Designing a nanobody against a VOC domain-containing protein

The target is a VOC domain-containing protein from Neomicrococcus: MDRMIFVNLPRRDAAATDAFYAALGFEKNEMFSHENATSWKLSEQILVMSLNEDFYNSFLVNGDKASFGEGTKQMLNAISAESEAEVDQFVANATANGGAIYRPAKADAPGMYSAAIVDPDGHVWEIVYMDMSAWAEGNEAQ

The starting nanobody, numbered sequentially along its chain: EVQLVESGGGLVQAGGSLRLSCVASGIAIGDSVLAWYRQPPGNERDWVATINRDSLFYADSVKGRFTVSRDNAKNTLYLQMNSLEPEDTATYYCWDYNSMIWGQGTLVTVSS

All structures and binding outcomes here are computed predictions, not laboratory measurements.

1. True or false: threonine in place of the binder's Ala28 costs some binding. False; predicted binding stays about the same. Neither side chain makes steady contact with the target from this CDR1 position. The binder's Met100 loses its contact with the target's Met4, apparently at little cost. The starting design remains the best so far.

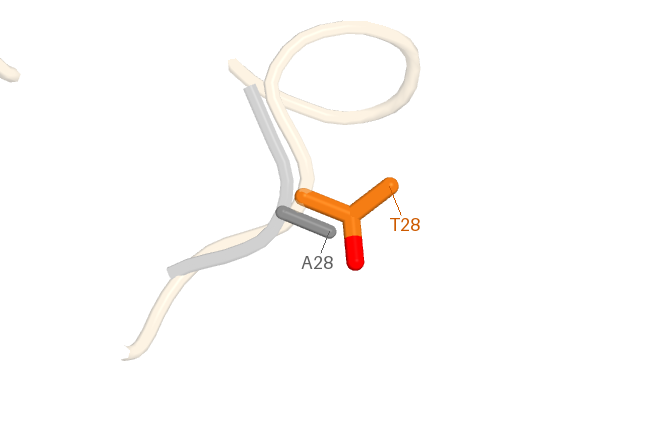
Threonine in place of Ala28, with no target residue near enough to draw; close-ups show old side chains in gray, new ones in orange and target residues in blue. Dashes in these pictures mark polar contacts in a single prediction; the text counts only contacts that most of the models share.

2. Are isoleucine in place of the binder's Arg53 and asparagine in place of Ala59 tolerated together? No, predicted affinity falls sharply. In CDR2, Arg53 hydrogen-bonds to the backbone of the target's Ser58 and Leu60, whereas isoleucine has no side-chain donor and makes no steady contact. Binder position 59 only grazes the target's Glu35 either way. The lost bonds are a plausible cause, though neither mutation is tested alone.

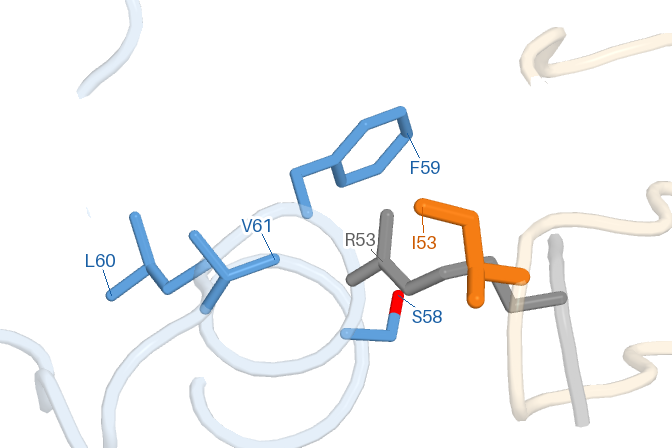
Isoleucine in place of Arg53, with the target's Ser58, Phe59, Leu60 and Val61.

3. Is binding impaired by histidine in place of the binder's Ser32? Yes, it is predicted to weaken. Neither residue touches the target steadily from this CDR1 position. Elsewhere, the binder's Met100 and Trp102 lose contact with the target's Met4 and Met31, respectively, so any effect seems indirect.

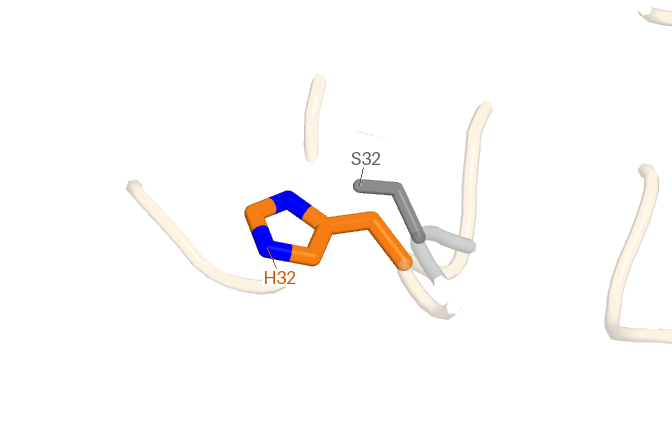
Histidine in place of Ser32, with no target residue near enough to draw.

4. May I ask whether methionine in place of the binder's Phe57 is bad news? Yes, very bad news for predicted binding. The CDR2 ring lies against Asp54, Phe55 and Ser58 on a target helix, and with methionine no reliable binding arrangement emerges. A flexible chain probably cannot replace that broad, rigid surface.

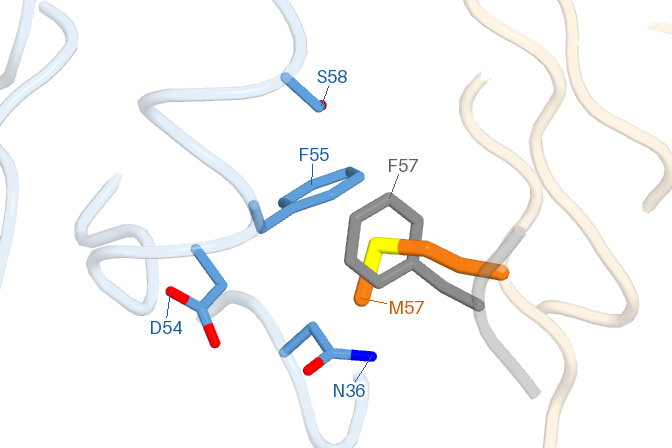
Methionine in place of Phe57, with the target's Asn36, Asp54, Phe55 and Ser58.

5. A quick check on phenylalanine in place of the binder's Thr50: gain, loss or wash? A large predicted loss. Thr50, in CDR2, rests against the target's Phe55. The new ring touches both Phe55 and Phe59, while the binder's Met100 leaves the target's Met4. Despite the added aromatic contact, the ring may be too bulky here.

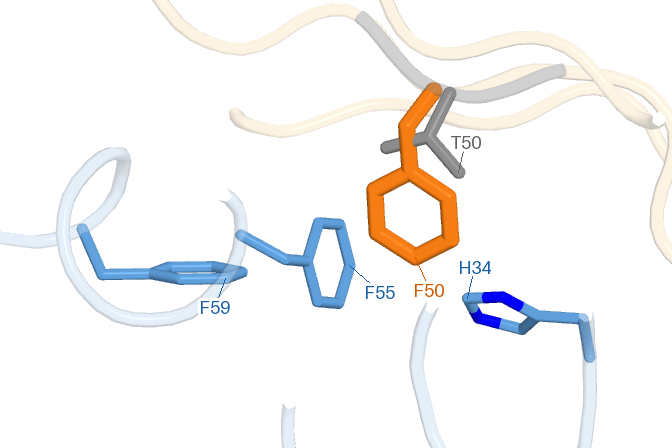
Phenylalanine in place of Thr50, with the target's His34, Phe55 and Phe59.

6. Do isoleucine in place of the binder's Ala59 and tryptophan in place of Tyr97 make a better or a worse binder? A worse one, by prediction. Isoleucine, like alanine, only brushes the target's Glu35. In CDR3, Tyr97 lightly touches the target's His34 and Phe55, whereas tryptophan settles against Phe59. These contacts do not explain the decline.

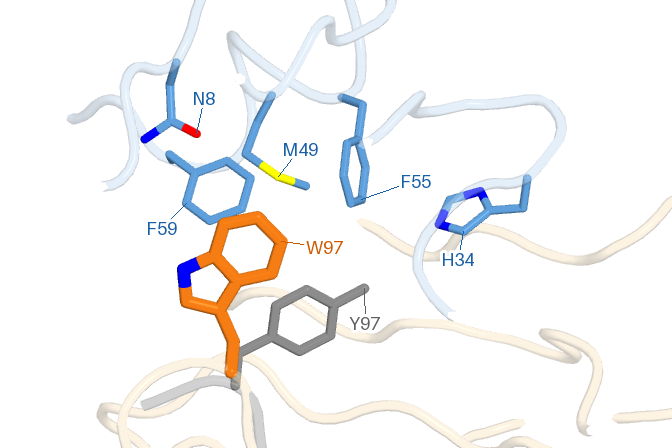
Tryptophan in place of Tyr97, with the target's Asn8, His34, Met49, Phe55 and Phe59.

7. True or false: leucine in place of the binder's Asn52, with threonine in place of Ser55, costs binding. True; the predicted loss is large. In CDR2, Asn52 hydrogen-bonds to the backbone and side chain of the target's Ser58, which Ser55 just grazes. The variant has no dependable modelled placement. Leucine's side chain cannot make those bonds, but either mutation could contribute.

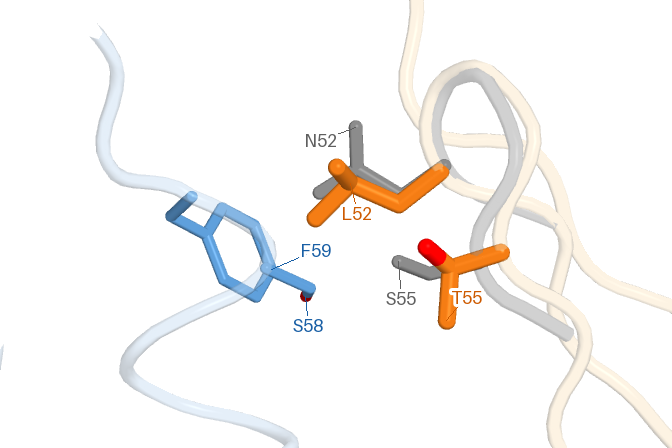
Leucine in place of Asn52 and threonine in place of Ser55, laid onto the earlier design's pose beside the target's Ser58 and Phe59.

8. Is alanine in place of the binder's Tyr97 tolerated? No, expected affinity drops steeply. Tyrosine makes only glancing contact with the target's His34 and Phe55, yet the alanine variant cannot be placed on the target with confidence. The ring may fill space or support CDR3 in ways its contacts do not reveal.

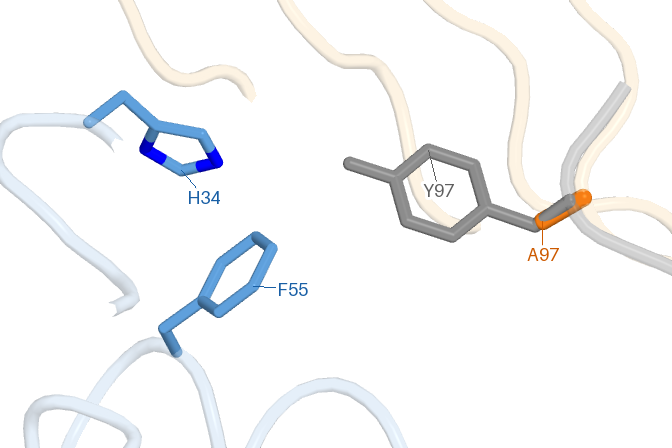
Alanine in place of Tyr97, laid onto the earlier design's pose beside the target's His34 and Phe55.

9. Is binding impaired by asparagine in place of the binder's Ser55? No, predicted binding is preserved. The longer polar side chain turns a light touch on the target's Ser58 into fuller contact, while the binder's Met100 loses the target's Met4. With no net gain, the starting design stays the best so far.

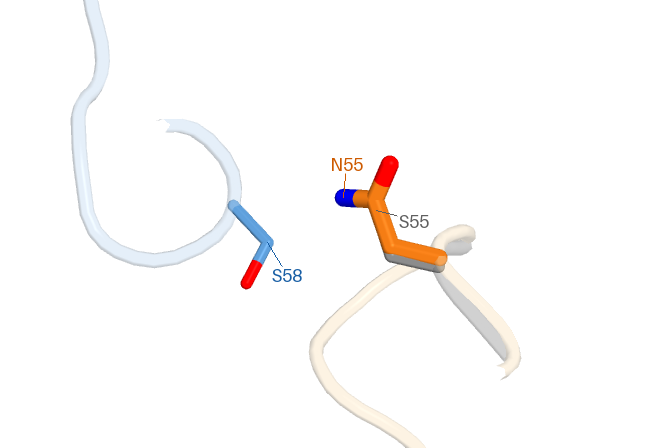
Asparagine in place of Ser55, with the target's Ser58.

10. Are asparagine in place of the binder's Val33 and glutamine in place of Asn52 bad news? Yes, predicted binding weakens. Position 33, in CDR1, still meets the target's Phe59. Glutamine lies against Ser58 and Phe59 without Asn52's hydrogen bonds, and the binder's contacts with the target's Met4 and Met31 through Met100 and Trp102 disappear. Glutamine may be too long, though the two mutations' effects cannot be separated.

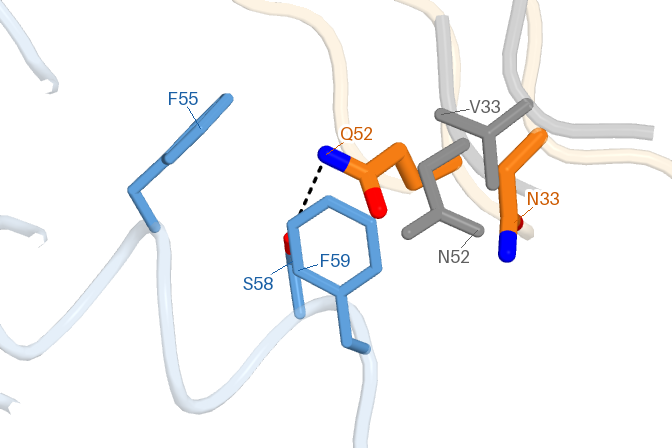
Glutamine in place of Asn52 and asparagine in place of Val33, with the target's Phe55, Ser58 and Phe59.

11. Isoleucine in place of the binder's Asn52: gain, loss or wash? A heavy predicted loss. Hydrogen bonds to the target's Ser58 give way to packing against Phe55, Ser58 and Phe59. The binder shifts, and its Met100 and Trp102 lose the target's Met4 and Met31. A bulky nonpolar group here seems to fit only by displacing the binder.

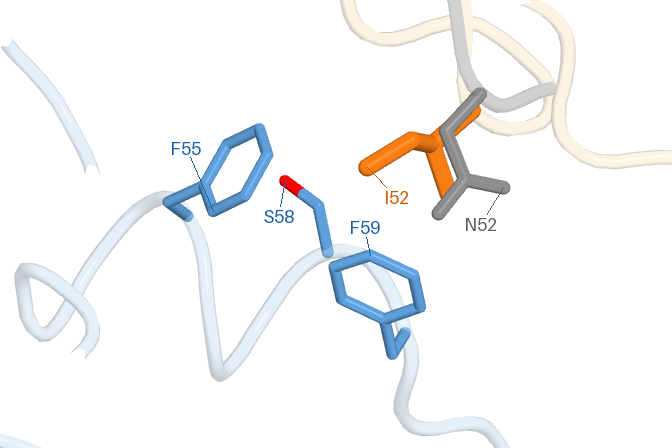
Isoleucine in place of Asn52, with the target's Phe55, Ser58 and Phe59.

12. Do methionine in place of the binder's Asn52 and tyrosine in place of Phe57 make a better or a worse binder? A much worse one, as modelled. The original pair grips the target helix at Asp54, Phe55 and Ser58, but the variant yields no credible complex. A longer chain at 52 or an added hydroxyl at 57 could crowd that helix.

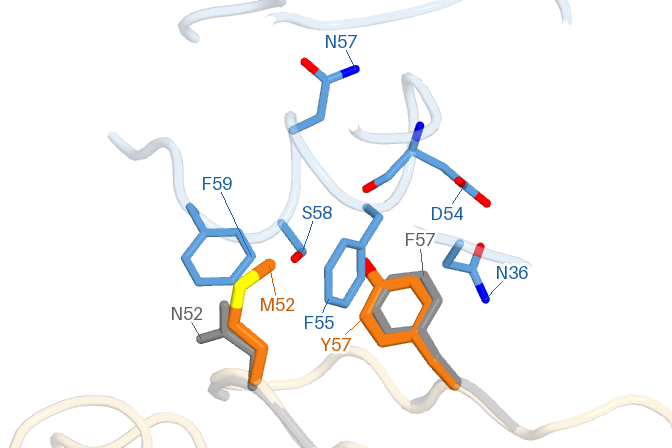
Tyrosine in place of Phe57 and methionine in place of Asn52, laid onto the earlier design's pose beside the target's Asn36, Asp54, Phe55, Asn57, Ser58 and Phe59.

13. True or false: serine in place of the binder's Asn52 costs binding. False; predicted binding improves. Serine rests against the target's Ser58 without either of asparagine's hydrogen bonds, so those bonds are evidently dispensable. A small polar residue probably lets CDR2 sit more comfortably against the helix. This variant becomes the best design so far.

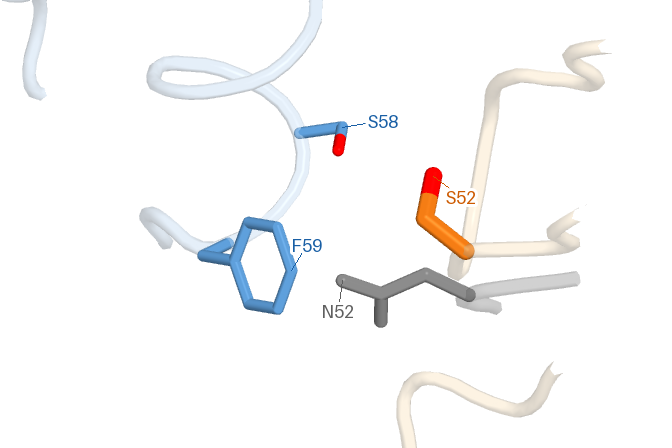
Serine in place of Asn52, with the target's Ser58 and Phe59.

14. Is tryptophan in place of the binder's Tyr97 tolerated in the Ser52 design? No, predicted affinity falls greatly. Tyr97 now lies against the target's Phe59, while tryptophan instead meets Phe6, Phe32 and Met49. The binder's Ser52 also gains a hydrogen bond to the target's Ser58 and contact with Phe59. These additions do not explain the loss, though the larger ring may fit poorly.

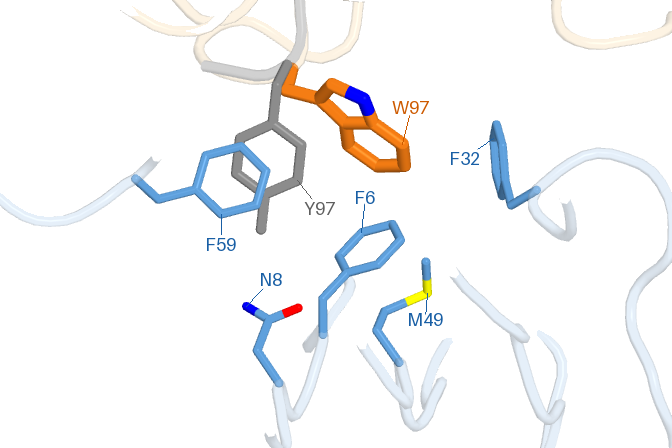
Tryptophan in place of Tyr97, with the target's Phe6, Asn8, Phe32, Met49 and Phe59.

15. Is binding impaired by glutamine in place of the binder's Val33 and threonine in place of Ser52? Not at all; predicted binding is enhanced. Glutamine keeps valine's contact with the target's Phe59. Threonine retains contact with Ser58, adds a hydrogen bond to its backbone and reaches Phe59. A hydroxyl paired with a methyl plausibly suits this partly polar, partly aromatic spot, though neither mutation can claim the gain alone. Both carry forward into the best design so far.

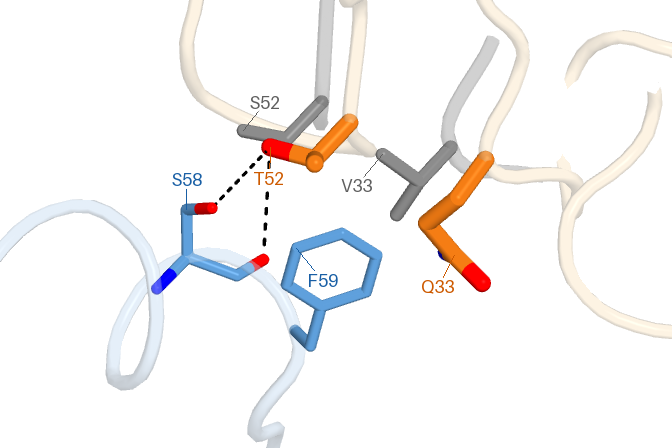
Threonine in place of Ser52 and glutamine in place of Val33, with the target's Ser58 and Phe59.

16. Are lysine in place of the binder's Arg53 and threonine in place of Tyr97 bad news? Yes, predicted binding suffers badly. Arg53 now only skims the target's Val61, while Tyr97 lies against Phe59, and neither replacement makes steady contact. Losing the ring is the likelier cause, given the earlier alanine result, but lysine may contribute.

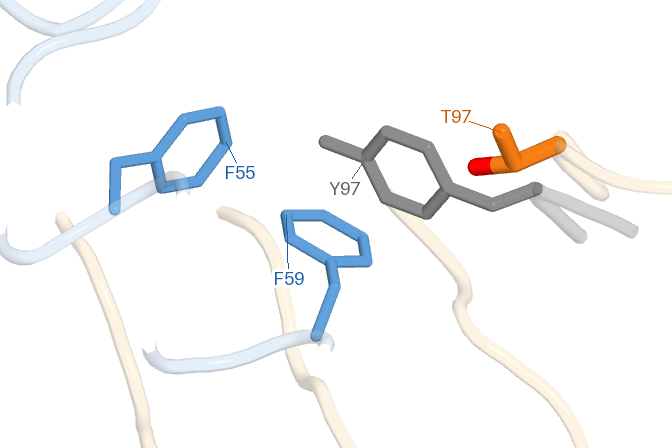
Threonine in place of Tyr97, with the target's Phe55 and Phe59.

The best design overall is variant 15, with Gln33 and Thr52, which has a confidently modelled interface and is predicted to bind better than the start: EVQLVESGGGLVQAGGSLRLSCVASGIAIGDSQLAWYRQPPGNERDWVATITRDSLFYADSVKGRFTVSRDNAKNTLYLQMNSLEPEDTATYYCWDYNSMIWGQGTLVTVSS

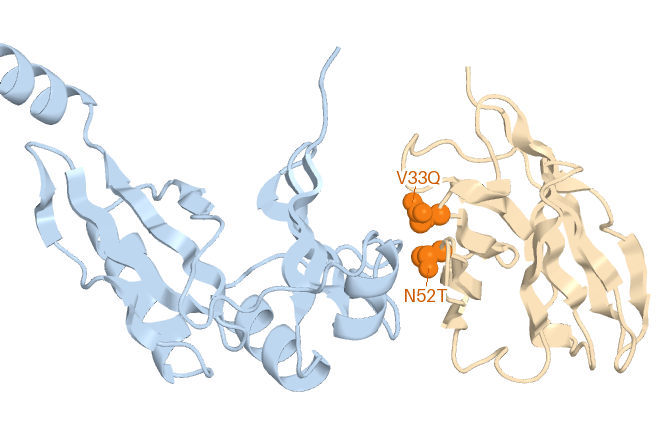
The final complex, with the target in pale blue, the binder in pale orange and side chains that differ from the start as orange spheres.

The predictions favor a close fit to the target helix bearing Asp54, Phe55, Ser58 and Phe59. On the binder, that means phenylalanine at 57, compact threonine at 50, a small hydroxyl-bearing residue at 52 and tyrosine at 97. Gln33 joins Thr52 and Tyr97 around the target's Phe59. Arg53 is best kept, although it is never changed alone.

The remaining contacts come from binder positions that no variant alters. Tyr37, Trp95 and Trp102 meet the target's Phe32, Arg45 meets Met31, Trp47 meets His34, and Met100 meets Phe6. The binder's Asp60 makes a backbone hydrogen bond to the target's Glu35, despite their like charges.

The predictions disfavor bulk at binder position 50, long or bulky nonpolar side chains at 52, methionine at 57, histidine at 32, and either shrinking or enlarging Tyr97. On this target, fit appears to matter more than extra contacts.